Designing a minibinder against Yarrowia lipolytica D-aminoacyl-tRNA deacylase

The target was D-aminoacyl-tRNA deacylase from Yarrowia lipolytica, an enzyme that removes D-amino acids from mischarged tRNAs. The site consisted of one face of a helix, the loop following it and a neighboring pair of strands.

Target sequence: MRAVIQRAKSGSVTVDSKIVSQISHGLVVLIGVGHEDTAEDVEKVANKIIKTKLWPSVDGAQQWKQSVLDVGGEVLCVSQFTLFAKVKKGQKPDFHNAAKGPQAKELYDQVLAKIQAALPEGRTVKDGVFGAMMDVALVNDGPVTIQYDTKNDK

Starting binder, 65 residues: RKVPFVVEEKTKSEARAEYEARLAKYIAEEKKKGENYTPSNYSYKMLPFIDADGETVYRIFAYLN

A model of the two together, with the target as the first chain:
């Protein structure tokens, strides 16, 4: 399972000119489900989103000391099968390692549920629309962008 | 907490009905693996989301306690 974790000052998803979700500050996360992914990959990705320390310490003196939970941030997830793009042959990308729609949605929704379980009461994980054409807007904070692949976890 | 499944339906009552049906199926499959959990070992959280048409849908996140 692949994720692109982005530290954000703001984020939103628009479908057909309607905002379907938005956050103030926190993480905007692109999630790609592979055809070989399981519940183990769900747990790994959810844990990286929640636990990775991408904010400075409370006093600002030390970098990489606080998680999204520590700073009271929100989490906006967006399904992104194109994270499995291969462009090595020709100019047309190849996505054959991405999971099929129903399999991908089941595991993607399990990532949302794992994130939700870690959020404090009254805070809801935010989502786009799975399989839709989406406009994803964000202000990247830093910038800070992390790539994660559960199949190459070192 | 394990996440057995997630359901999504257009109404709260449909989401609850689908949760109960999927939970019964999930418990039966786990029993074949030697697990003896009952419905009381599970909990859920129902949350509203927006679909592609801008309408509210309901997801139930299922959890094994």
């Amino acid at each position: 399972m692949r994720a692109v974790i982005q530290r954000a000052k703001s984020g939103s998803v628009t479908v057909d000119s309607k905002i379907v979700s938005q956050i103030s500050h926190g993480l905007v996360v692109l999630i790609g489900v592979g055809h070989e992914d399981t519940a183990e990959d769900v747990e790994k990705v959810a844990n990286k989103i929640i636990k990775t320390k991408l904010w400075p310490s409370v006093d600002g003196a030390q970098q990489w000391k606080q998680s999204v939970l520590d700073v009271g941030g929100e989490v906006l997830c967006v399904s992104q099968f194109t994270l499995f793009a291969k462009v090595k042959k020709g100019q047309k990308p190849d996505f054959h390692n991405a999971a099929k729609g129903p399999q991908a949605k089941e595991l993607y929704d399990q990532v949302l549920a794992k994130i939700q379980a870690a959020l404090p009461e009254g805070r809801t994980v935010k989502d786009g629309v799975f399989g839709a054409m989406m406009d994803v807007a964000l202000v990247n904070d830093g910038p800070v962008t992390i790539q994660y692949d559960t199949k190459n976890d070192k | 907490r394990k996440v057995p499944f997630v359901v999504e339906e257009k109404t709260k009552s449909e989401a609850r009905a689908e949760y109960e049906a999927r939970l019964a199926k999930y418990i039966a499959e786990e029993k074949k693996k030697g697990e003896n959990y009952t419905p009381s070992n599970y909990s859920y959280k129902m949350l509203p989301f927006i679909d592609a048409d801008g309408e509210t849908v309901y997801r139930i996140f299922a959890y094994l306690n």

Every structure and every effect on binding described here was predicted by computer, and none was measured.

The starting binder met the target mainly through three strands. Its V3, V6, F61 and Y63 lay along the target helix between D109 and A117, while its L47 and F49 reached the target loop at T124 and D127. Each mutant was made from the best design so far, called the reference, and compared with it. All edits were in the binder.

The first mutant changed R to W at position 1, where the arginine made a backbone hydrogen bond to target K114. Predicted binding stayed about the same, and the reference was kept. W1 retained the bond and added contact with target A117, apparently to little benefit.

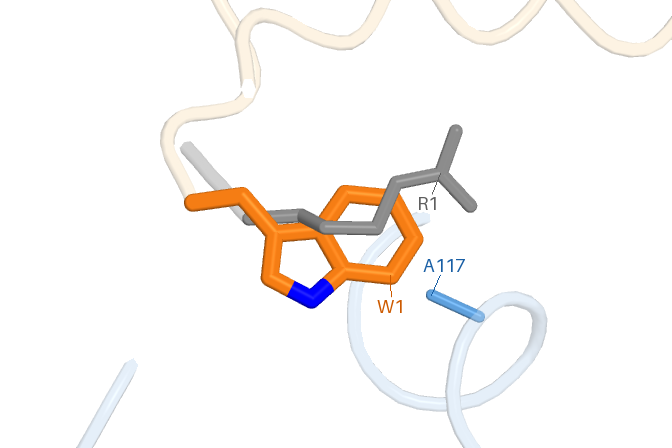
R to W at position 1 beside target A117, with the old side chain gray, the new one orange and the target blue. Throughout, dashed lines are the polar contacts of just the one model drawn; the text follows the consensus of the predictions, so the two can differ.

Next came I to K at position 50, a second-strand residue resting against target V20. This was predicted to strengthen binding and became the reference. K50 still touched V20, so the contacts did not explain the gain. Possibly this spot suited a residue that could meet the valine while offering a polar end to water.

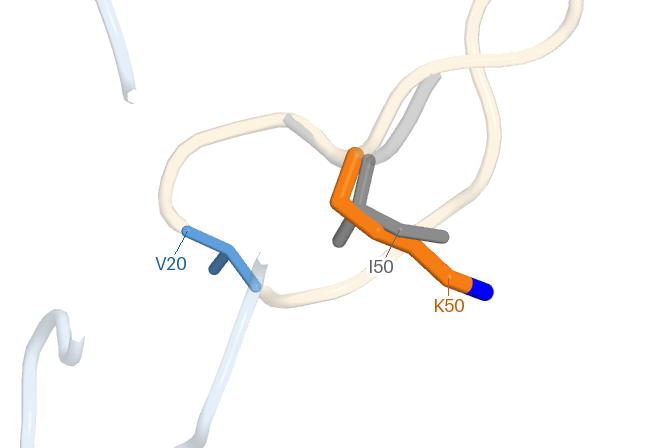
I to K at position 50, with target V20.

P to A at position 4 replaced a first-strand proline that only grazed target Q110. The mutant was an equally good predicted binder, more or less, and was not adopted. A4 had no lasting target contact, although binder V6 now reached target Q110 and binder R59 packed against target D109.

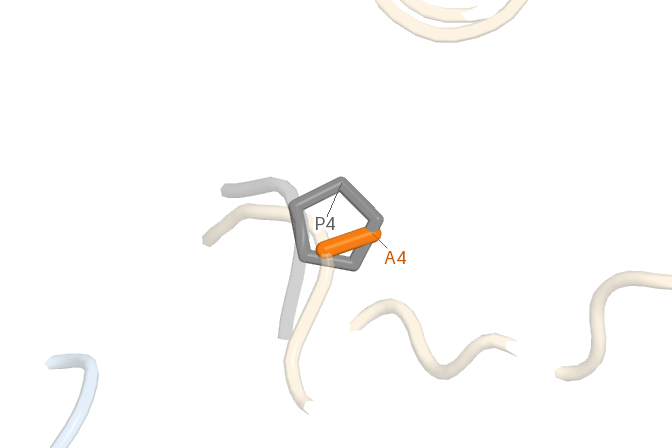
P to A at position 4, with no target residue near enough to show.

K to L at position 45 was paired with R to W at position 59. K45 had brushed target Q116, while R59 formed salt bridges with target D109 and D127, close to the positive target K105. The pair was predicted to weaken binding greatly and was dropped. No reliable binding arrangement emerged. Losing the charge between two acids was a plausible cause, though neither edit was tested alone.

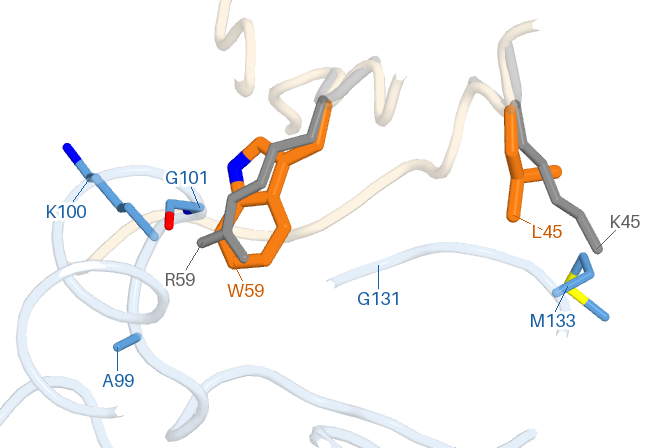
K to L at position 45 and R to W at position 59, with the old binder overlaid on the new pose near target A99, K100 and M133.

Another mutant combined V to K at position 6 with F to D at position 61. V6 had touched target D109, and F61 had sat against target L112, A113 and Q116. It was a far poorer predicted binder and could not be placed with confidence. An aspartate would be costly to bury on that largely nonpolar patch, but the lysine may have contributed too.

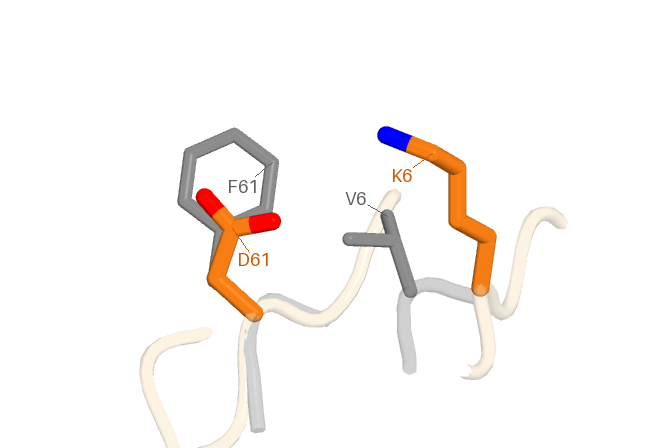
V to K at position 6 and F to D at position 61, with the old binder overlaid on the new pose.

R to E at position 1 reversed the charge of the residue hydrogen bonded to target K114. Predicted binding hardly moved, and the reference stood. Like tryptophan, glutamate kept the bond and touched target A117, as might be expected when an interaction runs through the backbone.

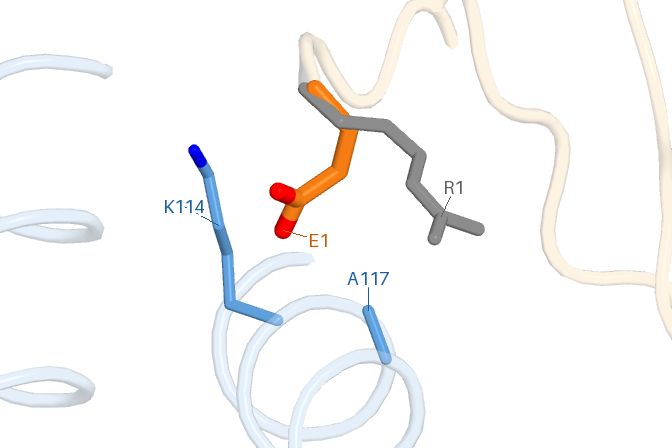
R to E at position 1, with target K114 and A117.

D to E at position 53 came with R to K at position 59. D53, in a loop, had marginal contact with target K18, and R59 bridged target D109 and D127. The result was a better predicted binder, so both edits were carried forward. The contacts were essentially unchanged, including the nearby like charge of target K105. Lysine may have fitted between the acids more comfortably, but the gain belonged to the pair.

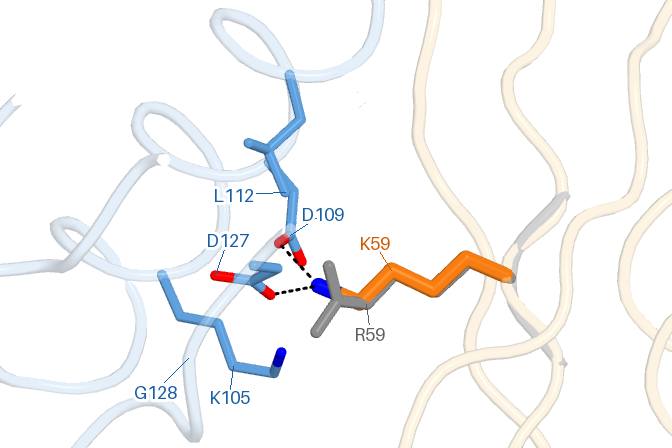
R to K at position 59, with target K105, D109 and D127 among the surrounding residues.

The next edits were V to D at position 3 and Y to H at position 63. V3 had nestled against target Q110, A113 and K114, while Y63 covered target A113 and A117 and hydrogen bonded to the A113 backbone. Together they were predicted to weaken binding sharply. D3 formed a salt bridge with target K114 but sat near the negative target E43, H63 made no steady contact, and binder F61 lost target L112 and V125. The new ion pairing probably could not replace the lost packing.

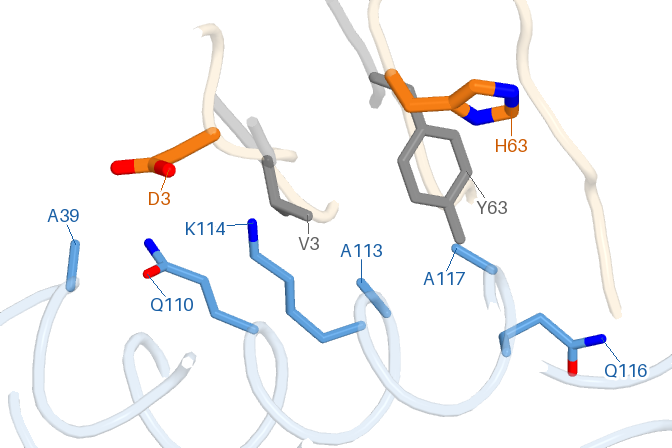
V to D at position 3 and Y to H at position 63, with target Q110, A113, K114 and A117.

R to G at position 1 and K to P at position 2 altered two residues next to target K114, the first hydrogen bonded to it and the second just within reach. This was a poorer predicted binder and was set aside. G1 lost contact, P2 settled on target A113 and K114, and binder V3 lost its packing on the helix. Binder P4 gained a backbone hydrogen bond to target Q110, but the rearrangement seemed a poor trade.

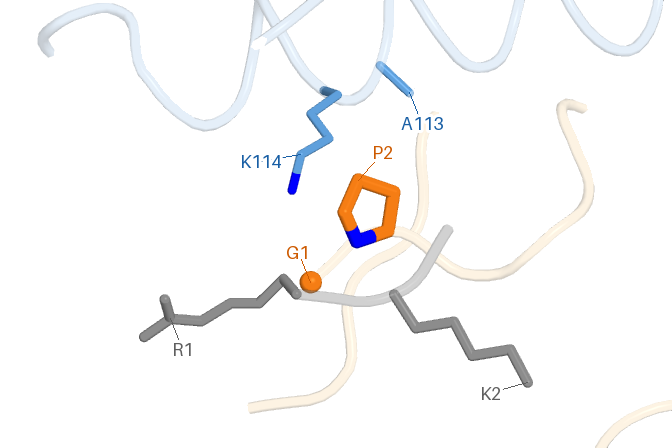
R to G at position 1 and K to P at position 2, with target A113 and K114.

P to A at position 4 was then combined with Y to R at position 19. The proline had skimmed target Q110, and Y19, in the binder's helix, had no stable target contact. The combination was predicted to strengthen binding slightly and became the reference. Neither new residue engaged the target more than before, although binder V6 gained contact with target Q110, so any benefit was presumably indirect.

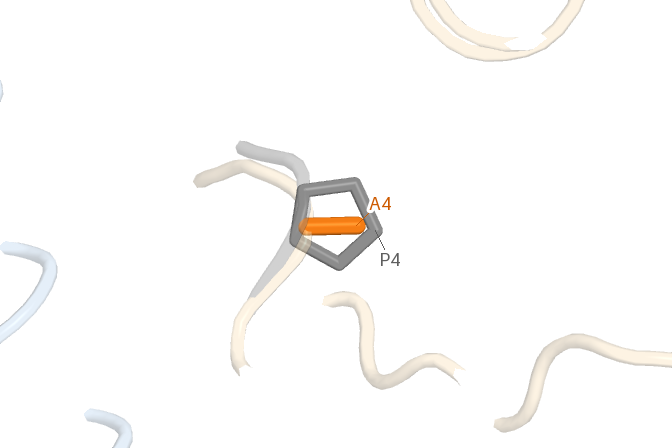
P to A at position 4, shown without target residues because none was close.

D to W at position 51 was tried alongside F to S at position 61. D51 had lightly touched target V129, whereas F61 lay against target L112, A113, Q116 and V125. Binding was predicted to weaken greatly, and the complex had no dependable pose. Serine could hardly fill the space of the ring, a likely cause, though the bulky tryptophan could not be cleared of blame.

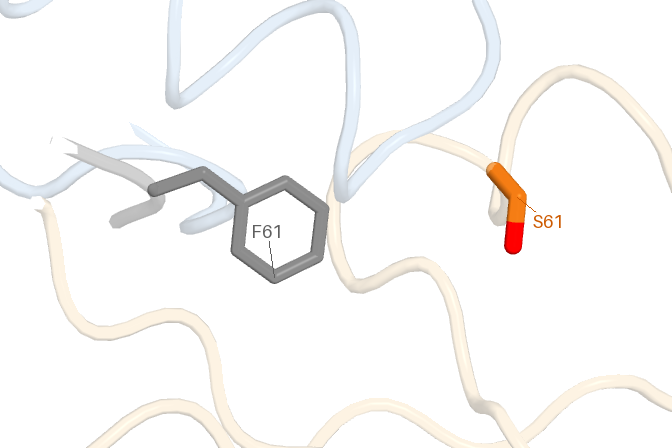
F to S at position 61, with the old binder superimposed on the new pose.

R to Y at position 19 restored the starting residue where arginine made no consistent target contact. This slightly poorer predicted binder was not kept. Y19 also stayed clear of the target, and binder K45 lost its packing on target Q116. The comparison isolated a small advantage for arginine, which no direct contact explained.

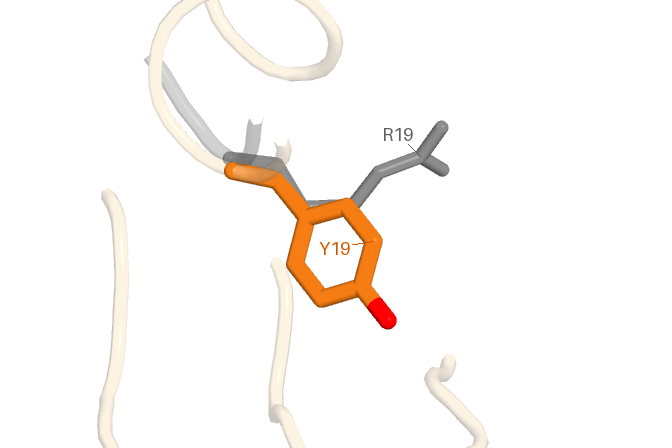
R to Y at position 19, with no target residue in range.

F to N at position 49 replaced a second-strand ring that lay against target D127. This edit alone was predicted to weaken binding severely. N49 hydrogen bonded to D127, but binder V6 lost target Q110 and binder R22 lost a salt bridge with target E106. The broad ring probably seated the binder in a way that a small polar group could not.

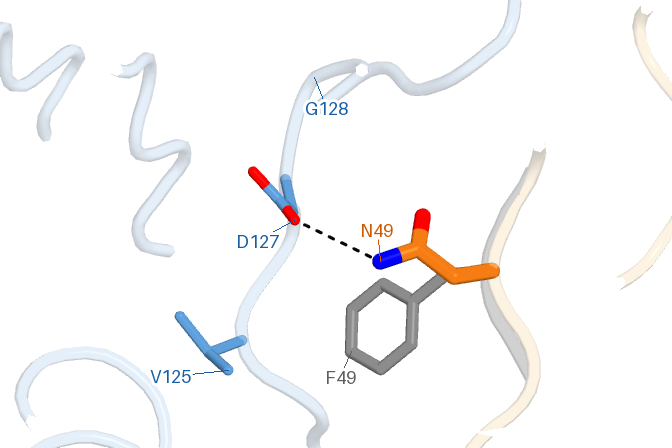
F to N at position 49, with target V125, D127 and G128.

R to W at position 1 returned together with L to Q at position 47. R1 had its backbone bond to target K114, and L47 leaned on target Q116 and T124. The mutant was a much poorer predicted binder. Q47 kept the same neighbors and W1 touched target K114 and A117 without the bond, while contacts from binder V6, R22 and K45 were lost. Since W1 had been neutral in an earlier background, suspicion fell mainly on the polar glutamine.

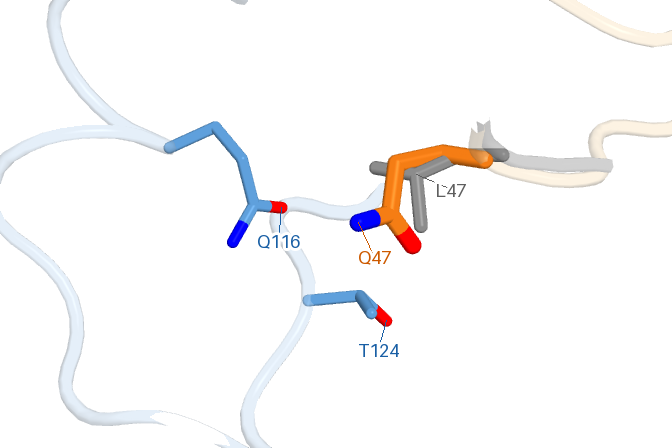
L to Q at position 47, with target Q116 and T124.

F to N at position 5 was joined by A to L at position 52. F5 had only glancing contact with target E106, as did A52 with target V15, D16 and V129. These edits were predicted to weaken binding greatly. N5 held no target contact, L52 reached target G131 and A132, and binder R22 lost its bridge to target E106. F5 may have supported the binder's fold, or leucine may have crowded the loop.

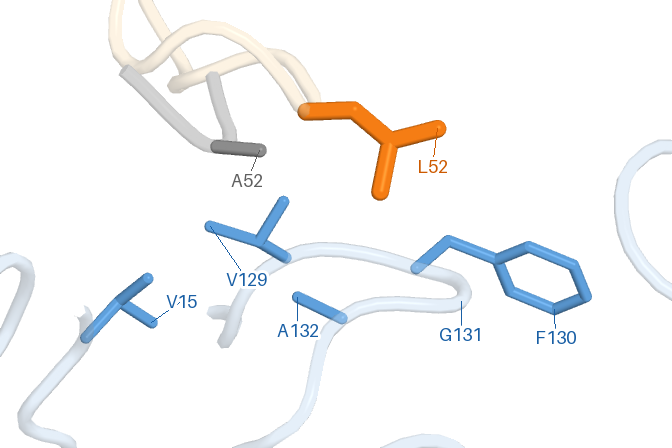
A to L at position 52, with target V15, V129, G131 and A132.

E to K at position 20 was made with K to I at position 50. E20, in the binder's helix, had no regular target partner, and K50 touched target V20. A far poorer predicted binder resulted, with no trustworthy placement on the target. That agreed with the earlier preference for lysine over isoleucine, although the charge reversal could also have mattered.

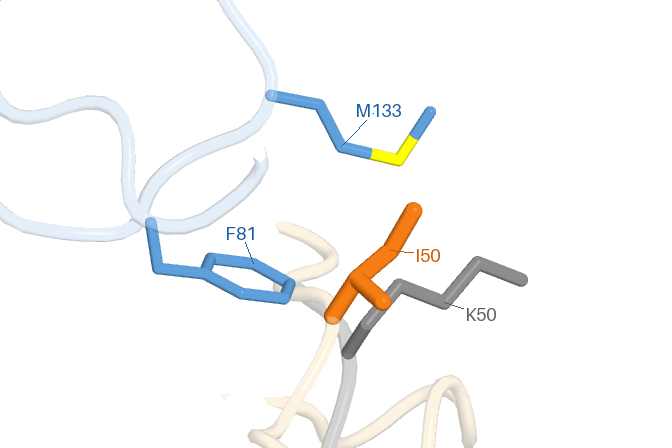
K to I at position 50, with the old binder overlaid on the new pose near target F81 and M133.

K to S at position 50 and E to D at position 53 shortened residues that lay against target V20 and brushed target K18, respectively. Predicted binding was about level, so the reference remained. S50 touched V20 and hydrogen bonded to its backbone, while D53 still grazed K18. This suggested that polarity mattered more than positive charge at position 50.

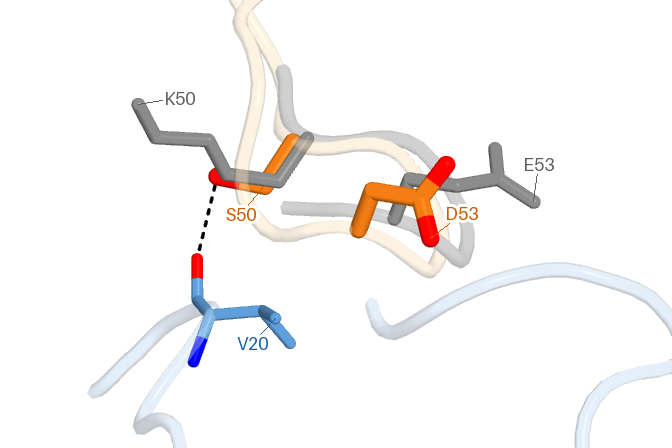
K to S at position 50 and E to D at position 53, with target V20.

R to W at position 1 was also paired with V to N at position 6. R1 had bonded to target K114, and V6 had rested on target D109 and Q110. The pair was predicted to weaken binding by a wide margin. W1 lay against target K114 and A117, while N6 kept D109 and hydrogen bonded to its backbone but lost Q110. Valine probably suited both the packing and the strand better, though its replacement was not tested alone.

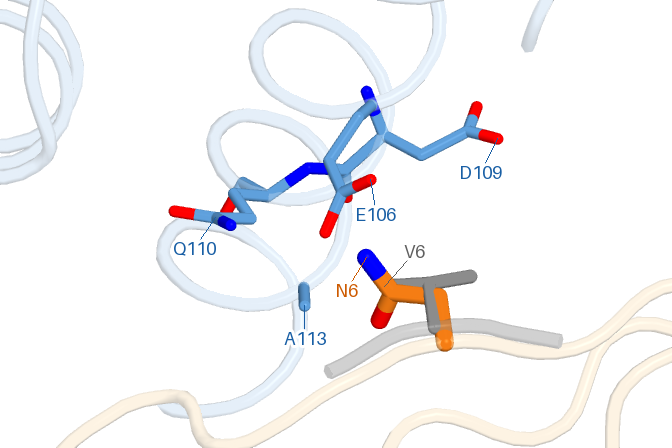
V to N at position 6, with target E106, D109, Q110 and A113.

L to Q at position 47 and F to V at position 49 changed the leucine on target Q116 and T124 and the ring on target D127. This was a far poorer predicted binder, and its position on the target was uncertain. Both edits reduced the nonpolar surface of the second strand, which likely left too little to hold the target loop.

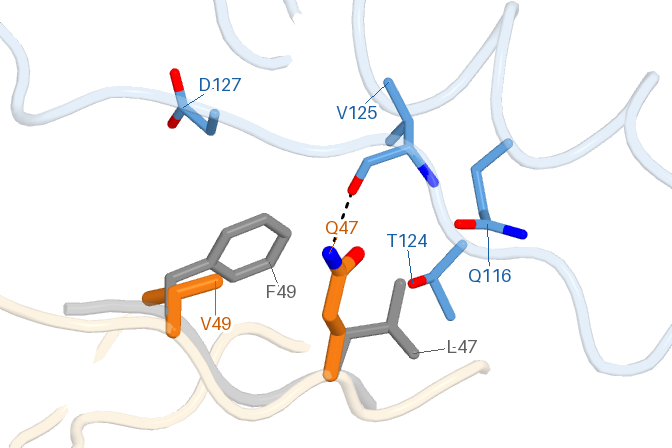
L to Q at position 47 and F to V at position 49, with target Q116, T124, V125 and D127.

The best design overall carried P to A at position 4, Y to R at position 19, I to K at position 50, D to E at position 53 and R to K at position 59. It was a far better predicted binder than the start, with a confidently modelled interface.

Final sequence: RKVAFVVEEKTKSEARAEREARLAKYIAEEKKKGENYTPSNYSYKMLPFKDAEGETVYKIFAYLN

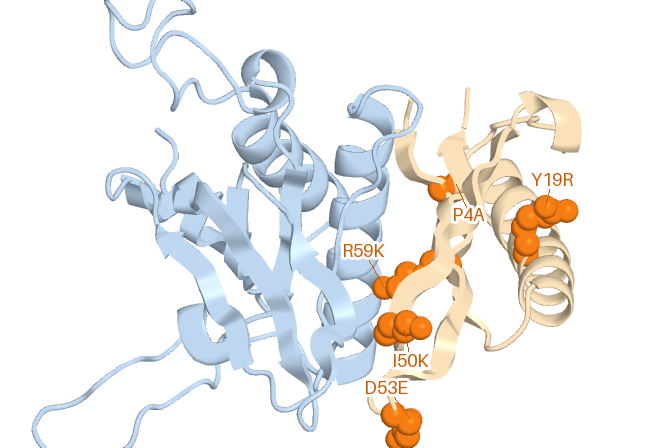
The final complex, with the target pale blue, the binder pale orange and side chains that differ from the start as orange spheres.

For this target, the predictions favored a sheet presenting nonpolar and aromatic side chains: binder V3, V6, F61 and Y63 against the target helix, and binder L47 and F49 against the following loop. The evidence was cleanest for F49, since the others were changed only in pairs. Around this core they favored a positive residue at position 59 between target D109 and D127, a polar one at position 50 beside target V20 and, slightly, arginine at position 19. Binder E8 and R22 added salt bridges to target K105 and E106.

Positions 1 and 4 tolerated the single edits tried, but glycine and proline together at positions 1 and 2 were disfavored. Above all, the predictions argued against putting small polar or charged residues into the core, even where they gained a hydrogen bond or a salt bridge.